Biochemist: The target is carnitinyl-CoA dehydratase from Pseudomonadota.

Target sequence: MNGSPLLTMDGAVATITLQRPDKANRLTPDDLATLYAHIATVNALAEVLVLRLQSGGKYFCSGFDIGKIGDRLAIGFGTLVDALELARPVTIAVIHGGLYGGAVDLALACDFRIGVTGGDMFNPAARLGLHYYATGLQRYVERIGLDAAKRLYLTAERIDATEMHRIGYLTQLVEPGDLAMAAAKLTTTLAGMAPIALLGMKKNLNRIARGTADATEIARDCNAARESADLQEGRAAWAEKRAPKFSGR

Starting minibinder: MKEDIERAINSAVSLLPIDDEPLLRDALSQAKRLRKEAKAKGLDSLVDLIEDFMDEFEEKIEKMR

The predicted pose of the binder on its target:
């Protein structure tokens, strides 16, 4: 069976599925390159508004396996995680189980993380004397705040799904039997939004959090939405008490 | 490149607290492979680090019996 990450499409929704469940969905060097290419494919498909990251088996993902020491990776792990953060569509990690090592940062790069009771996370870096990479540290501070980031990185403690939700790592926590419905509900909600406003705001919020926002670019995105046909459709649908039919223009 | 090796070691070691013997044996197998390659490349500090983790994996697996 081919364990390469699978990309599937259904209208405005793309889904990447990790396919090594008997290895806790660890990522090989070839998987990094495949995932990077999948993200590039999805970025080029303007009709895609939502990208879901999911897997199967007992665990969500256990991070990265380098293959051979000394071989140069076509795509480094940090480069992949950065690419996921910068993805054009809105991203959802569907976290059906525990996640470990670098997988903690991979899922953190998504816009939303829906987890389940019974899941957990563990990243031992400081116990090993390993200093984490710059963009990984930035993401923790941006997404869960300085104090939670210090706690997780400096104590290297394992935390369960309740605590993951309490500190803001999980954007939503559900029972395992409710995960598919919760993911579908969020997906449907996001896919029903006006694309210019949705994607522009996702991009600009990330840049504001990173300290790289450009006021001129935000103004251009605001003007594009203001002048769009979708703004007119949104107003009409609201007045007519119907669901809007956005075109992305 | 060294950051990618560190991430791989971090990922393997992150499995130590998980009570799943087949997964721990797979992680130990990965550590053995990495040690062999590190030895072949003369990376003595990395070999020592990997061997410490192998001992912890073996101890964990033994405790699960």
């Amino acid at each position: 069976m081919n364990g390469s990450p699978l990309l599937t499409m259904d209208g405005a929704v793309a889904t990447i599925t990790l396919q090594r469940p008997d290895k806790a969905n660890r990522l090989t060097p070839d998987d990094l390159a495949t995932l990077y290419a999948h993200i590039a494919t999805v970025n080029a498909l303007a009709e895609v508004l939502v990208l879901r990251l999911q897997s199967g088996g007992k665990y969500f993902c256990s991070g990265f396996d380098i293959g051979k020491i000394g071989d140069r990776l076509a795509i480094g792990f940090g480069t992949l995680v950065d690419a996921l953060e910068l993805a054009r569509p809105v991203t959802i990690a569907v976290i059906h189980g525990g996640l470990y090592g670098g997988a903690v940062d991979l899922a953190l790069a998504c816009d939303f993380r829906i987890g389940v009771t019974g899941g957990d996370m563990f990243n031992p870096a400081a116990r090993l004397g390993l200093h984490y990479y710059a963009t990984g540290l930035q993401r923790y501070v941006e997404r869960i705040g300085l104090d939670a980031a210090k706690r997780l990185y400096l104590t290297a403690e394992r935390i369960d799904a309740t605590e993951m939700h309490r500190i803001g790592y999980l954007t939503q926590l559900v029972e395992p039997g409710d995960l598919a419905m919760a993911a579908a509900k969020l997906t449907t909600t996001l896919a029903g939004m006006a694309p210019i406003a949705l994607l522009g705001m996702k991009k600009n919020l990330n840049r504001i959090a990173r300290g790289t926002a450009d006021a001129t670019e935000i103004a251009r995105d605001c003007n594009a939405a203001r002048e769009s046909a979708d703004l007119q459709e949104g107003r009409a649908a609201w007045a007519e008490k119907r669901a809007p039919k956005f075109s992305g223009r | 490149m060294k950051e990618d090796i560190e991430r791989a070691i971090n990922s393997a070691v992150s499995l130590l607290p998980i009570d799943d013997e087949p997964l721990l044996r797979d992680a130990l197998s990965q550590a053995k492979r990495l040690r062999k390659e590190a030895k072949a490349k003369g990376l003595d500090s990395l070999v020592d680090l990997i061997e410490d983790f192998m001992d912890e994996f073996e101890e964990k697996i033994e405790k699960m019996r």

Structural biologist: Every structure and binding outcome here is a computed prediction, not a measurement.

Biochemist: The first round changes binder Asp4 to Trp and Ser14 to Lys. Asp4 touches target Ile66 and Leu73; Ser14 meets target Tyr100, Pro124 and the Gly101 backbone. Is predicted binding lower or higher?

Structural biologist: Much lower, with no reliable docking. Lysine may not fit serine's niche, though tryptophan could also be responsible.

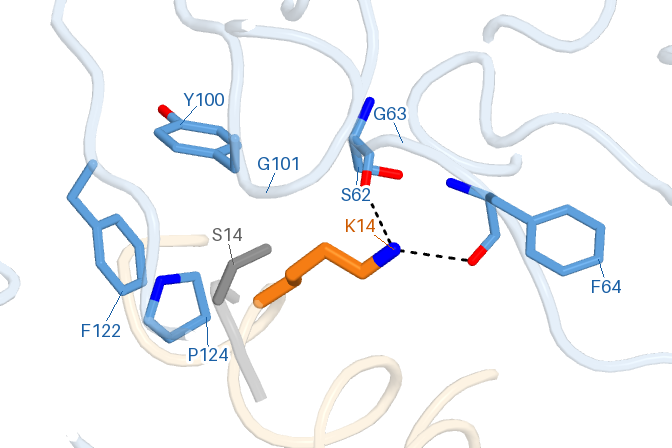
Ser14 to Lys near target Tyr100, Gly101 and Pro124, with the old side chain gray, the new orange and target residues blue. Each close-up shows one of several predicted models, with close polar atoms joined by dashes; the text counts only contacts that most of the models share.

Biochemist: Next come Ala8 to Arg and Gln30 to Phe. Ala8 rests on target Ile66, and Gln30 hydrogen-bonds to target Arg26. Stronger binder, weaker binder or no change?

Structural biologist: A far weaker binder, by prediction, without a dependable pose. Arginine may crowd a greasy contact, and phenylalanine cannot keep that hydrogen bond.

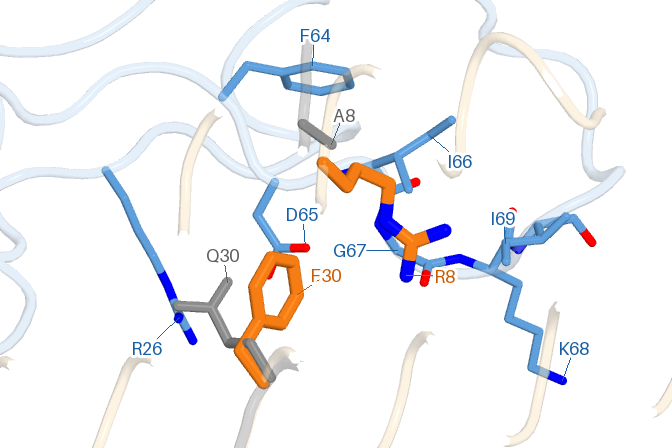
Ala8 to Arg and Gln30 to Phe, overlaid on the earlier pose, near target Arg26 and Ile66.

Biochemist: Val13 lies against target Pro124 and Leu128. Could Val13 to Ala cost some grip?

Structural biologist: No, the predicted grip tightens, making this the parent. Alanine keeps Leu128, while binder Ser11 gains a hydrogen bond to the target Gly102 backbone. A smaller side chain probably lets the first helix settle better.

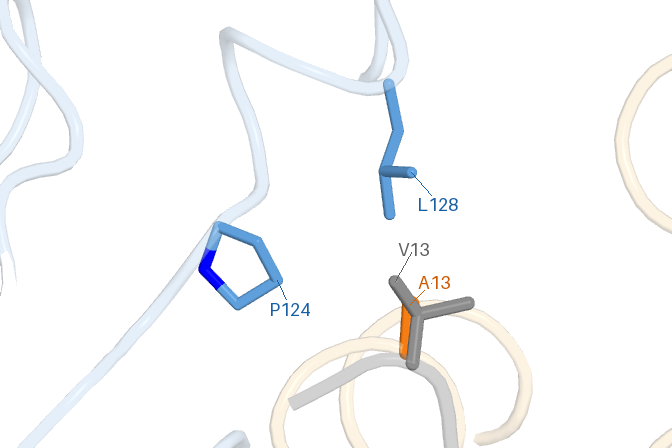
Val13 to Ala beside target Pro124 and Leu128.

Biochemist: Ile9 contacts target Leu130, and Leu23 contacts target Ala24 and Tyr59. What is your estimate for Ile9 to Val with Leu23 to Trp?

Structural biologist: Binding weakens greatly, by this estimate, and the placement becomes uncertain. Tryptophan may be too bulky, or valine too short.

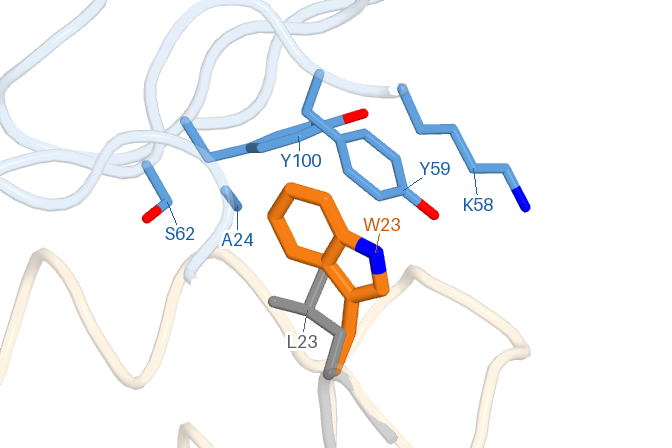
Leu23 to Trp, overlaid on the earlier pose, near target Ala24 and Tyr59.

Biochemist: Arg7 touches target Phe77 and Tyr133; Asn10 hydrogen-bonds to target Asn123 and the Ala125 backbone. Is Arg7 to Met with Asn10 to Phe worth synthesizing for tighter binding?

Structural biologist: Likely yes: predicted binding improves, and it becomes the parent. The pose shifts, leaving Met7 without a consistent partner, while Phe10 nestles among target Gly101, Asn123, Pro124, Ala125, Leu128 and Leu130. Filling that largely nonpolar pocket plausibly outweighs the lost hydrogen bonds, though neither substitution is tested alone.

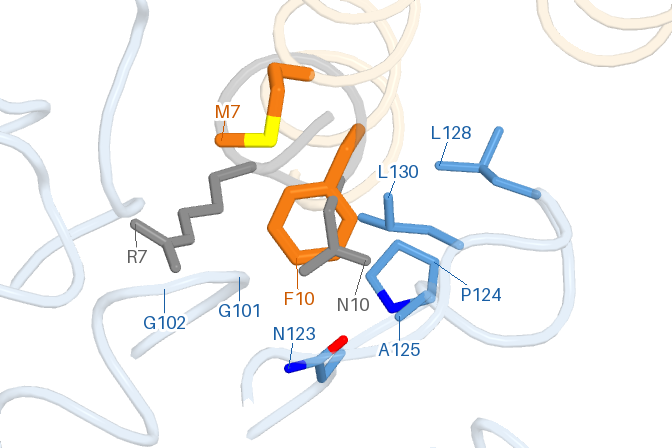
Asn10 to Phe and Arg7 to Met, with target Asn123, Pro124, Leu128 and Leu130.

Biochemist: Now Glu6 to Gln and Ile18 to Val. Glu6 has no lasting target contact here; Ile18 sits on target Tyr59 and Tyr100. Does binding fall or rise?

Structural biologist: It rises in the prediction, so both carry forward. Gln6 touches target Leu130 and hydrogen-bonds to the backbone of Leu128 and Gly129, while Val18 keeps both tyrosines. An amide can donate hydrogen bonds where a carboxylate cannot, which may help.

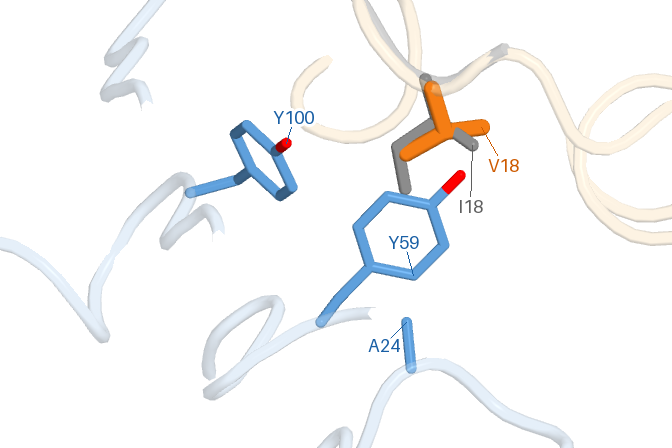
Ile18 to Val against target Ala24, Tyr59 and Tyr100.

Biochemist: Gln30 now only grazes target Arg26 and Asp65, and Asp52 makes no regular target contact. How would you classify Gln30 to Glu with Asp52 to Glu?

Structural biologist: Essentially no predicted change, so the parent stays. Glu30 forms a salt bridge with Arg26 but approaches negative Asp65, perhaps cancelling the benefit. Glu52 finds no partner.

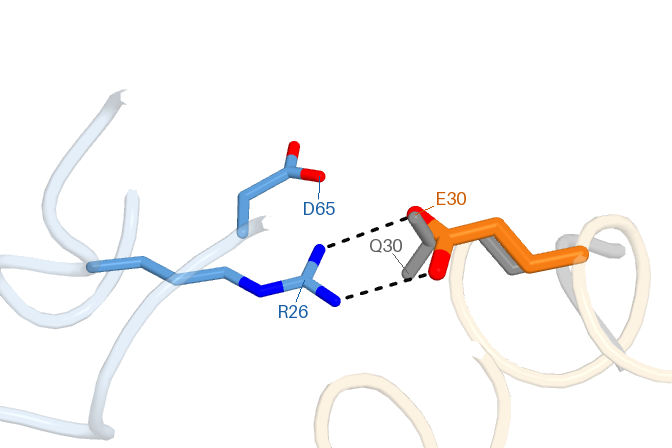
Gln30 to Glu by target Arg26 and Asp65.

Biochemist: Leu15 touches target Ser62, and Leu34 brushes target Ile69. Could Leu15 to Phe with Leu34 to Val loosen the hold?

Structural biologist: Yes, the modelled hold loosens. Phe15 reaches target Arg26 as well as Ser62, and Val34 still skims Ile69, but binder Ser14 loses target Pro124. The ring may nudge the helix out of place.

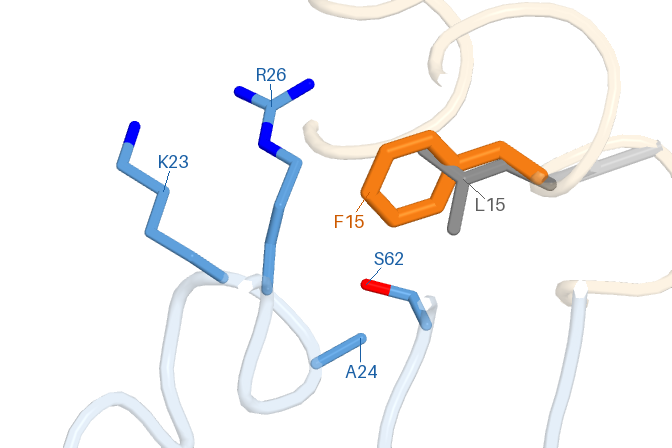
Leu15 to Phe near target Arg26 and Ser62.

Biochemist: Ala13 lightly touches target Phe122, Pro124 and Leu128, with Leu15 still on Ser62. Does Ala13 to Val with Leu15 to Asn strengthen, weaken or preserve binding?

Structural biologist: It weakens sharply, by this estimate, although Val13 contacts Pro124 and Leu128 and Asn15 hydrogen-bonds to Ser62. Binder Phe53 loses Pro124. Valine already fared worse than alanine at 13, and asparagine, a poor helix former, may add to the cost.

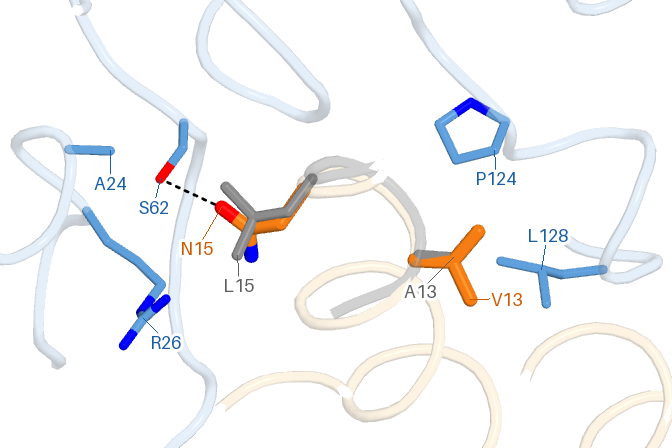
Ala13 to Val and Leu15 to Asn, with target Ser62, Pro124 and Leu128.

Biochemist: Pro17, in the loop after the first helix, meets target Tyr100, Phe122 and Arg158. Is Pro17 to Phe worth making?

Structural biologist: No, it is predicted to bind far worse. Phe17 keeps Phe122 and Arg158 but loses Tyr100. Proline's compact, rigid ring probably both fits the surface and shapes the loop.

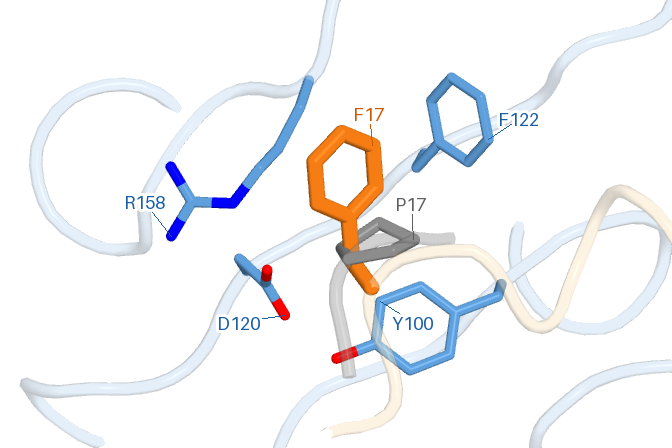
Pro17 to Phe among target Tyr100, Phe122 and Arg158.

Biochemist: Leu34 hardly reaches target Ile69. Is binding lower or higher after Leu34 to Tyr?

Structural biologist: Neither; it is predicted to be about the same, and the parent remains. Tyr34 does lean on Ile69, but binder Asp4 and Met7 each lose a contact, possibly offsetting that.

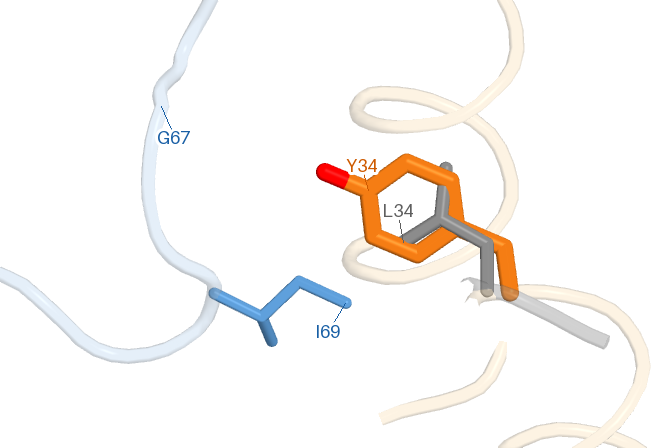
Leu34 to Tyr beside target Gly67 and Ile69.

Biochemist: This round combines Phe10 to Trp, Leu46 to Arg, Phe53 to Tyr and Glu56 to Arg. Phe10 fills its pocket, Leu46 grazes target Leu128, Phe53 covers target Pro124, Arg127 and Leu128, and Glu56 pairs with Arg127. Stronger, weaker or unchanged?

Structural biologist: Much weaker, as modelled. Trp10 still occupies the pocket and hydrogen-bonds to target Asn123, but Arg46 has no stable contact, Tyr53 keeps only Leu128, and Arg56 faces Arg127. Repulsion and lost packing are plausible causes, though the blame cannot be divided.

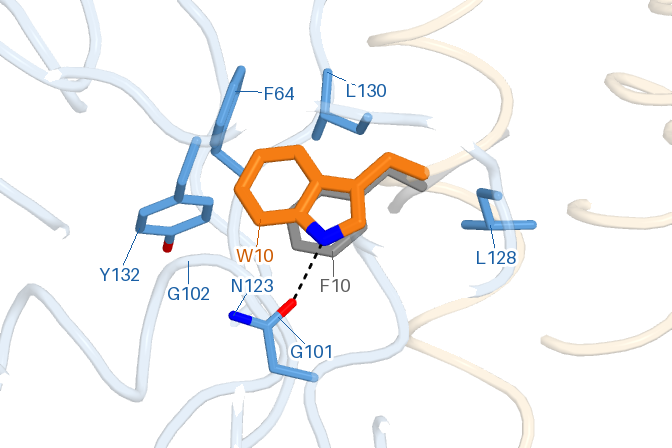
Phe10 to Trp among target Asn123, Leu128, Leu130 and Tyr132.

Biochemist: Met1 skims target Ile69, and Ser11 touches target Asp65. Could Met1 to Gln with Ser11 to Thr cost any grip?

Structural biologist: No, the computed grip stays about as before, and we keep the parent. Gln1 remains peripheral. Thr11 touches Asp65 and target Phe64, hydrogen-bonding to the latter's backbone, so either small hydroxyl residue seems acceptable.

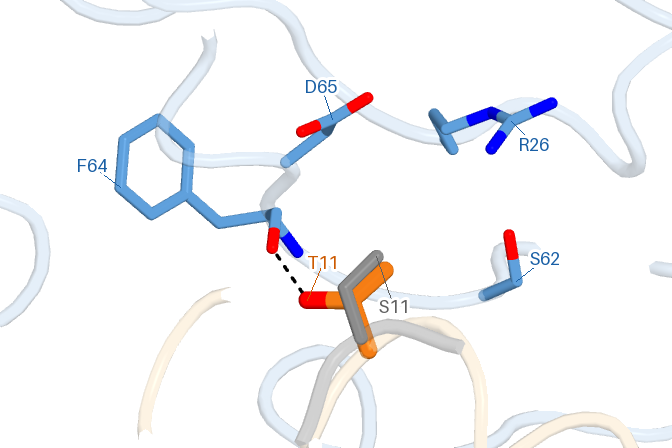
Ser11 to Thr near target Phe64 and Asp65.

Biochemist: Consider Phe10 to His, Ser11 to Arg, Leu16 to Lys and Glu37 to Trp. The old residues meet, respectively, the target pocket, Asp65, Phe122 and, faintly, Ile69. Your estimate?

Structural biologist: Predicted binding weakens drastically. The pose moves, His10 only brushes target Leu128, and the other three make no persistent contact. Polar or charged replacements probably disrupt the first helix's close fit.

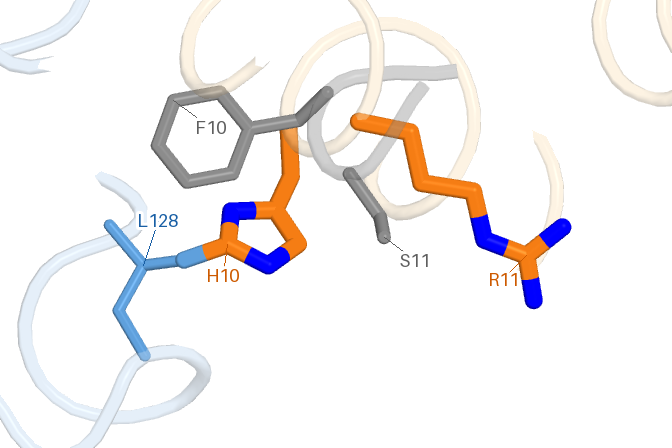
Phe10 to His and Ser11 to Arg with target Leu128, the old binder overlaid on the new pose.

Biochemist: Next are Leu15 to Gln, Asp26 to Glu, Leu34 to Tyr and Leu49 to Gly. Leu15 touches target Ser62, Asp26 pairs with target Arg26, Leu34 grazes target Ile69, and Leu49 rests on target Leu128. Worth synthesizing?

Structural biologist: Likely yes; predicted binding is stronger, and this becomes the parent. Gln15 lies against Arg26 and hydrogen-bonds to both the side chain and backbone of Ser62. Glu26 pairs with target Lys23, Tyr34 meets Ile69, and Gly49 scarcely reaches the target. Tyr34 alone was neutral, so the gain probably involves the others.

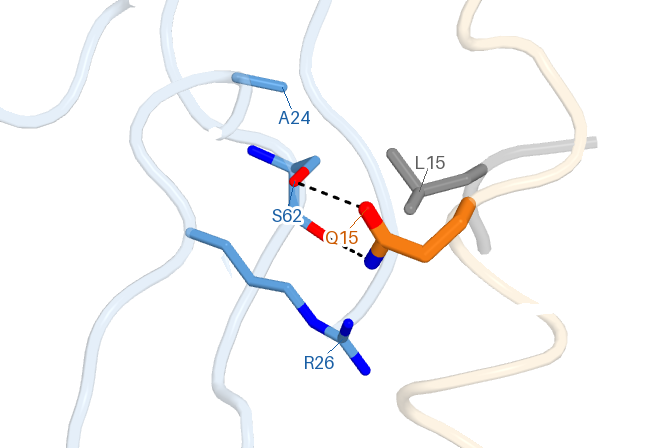
Leu15 to Gln beside target Ala24, Arg26 and Ser62.

Biochemist: With Gln15 making those bonds to target Ser62, is binding lower or higher after Gln15 to Leu?

Structural biologist: Lower, in the prediction. Leu15 keeps target Arg26 but loses both hydrogen bonds, so this reversal isolates a benefit from glutamine. Since Asn15 also bonded to Ser62 in a poor variant, reach and geometry may matter alongside polarity.

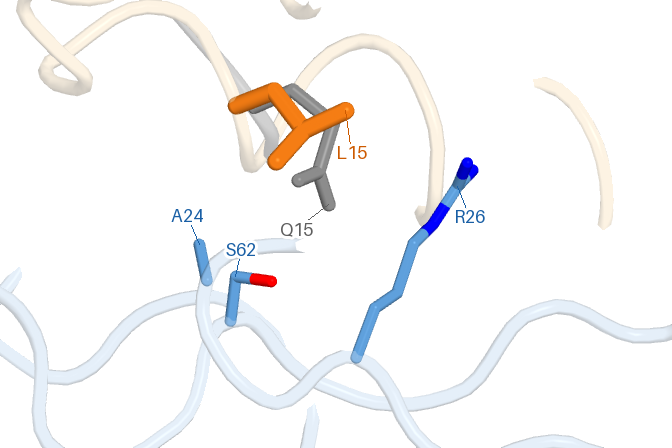
Gln15 to Leu beside target Ala24, Arg26 and Ser62.

Biochemist: Which design comes out best overall?

Structural biologist: The round fifteen design, with a confidently modelled interface and predicted binding far better than the start. It carries the substitutions from rounds three, five, six and fifteen.

Its sequence: MKEDIQMAIFSAASQLPVDDEPLLREALSQAKRYRKEAKAKGLDSLVDGIEDFMDEFEEKIEKMR

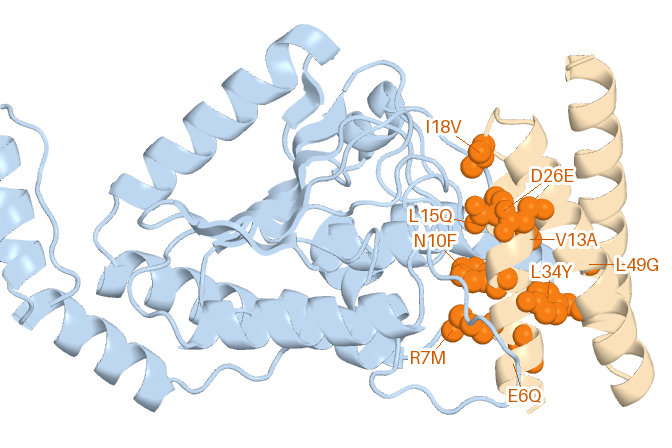
The final complex, target pale blue and binder pale orange, with side chains that differ from the start as orange spheres.

Biochemist: So what does this target want from a binder?

Structural biologist: The predictions favor a closely seated first helix: Phe10 in the pocket by target Pro124, Leu128 and Leu130, a small Ala13 beside it, small hydroxyl residues at 11 and 14, and Gln15 bonding to target Ser62. In the following loop, they favor rigid Pro17 and an aliphatic residue at 18 against the target's aromatics. Binder Phe53 adds nonpolar cover, while acidic residues at 26 and 56 complement target Lys23 and Arg127.

They argue against enlarging 13 or replacing Pro17 with a bulky ring. Less certainly, because those substitutions come in groups, they disfavor long positive side chains at 8, 11 and 14, tryptophan at 23, and positive charge facing target Arg127.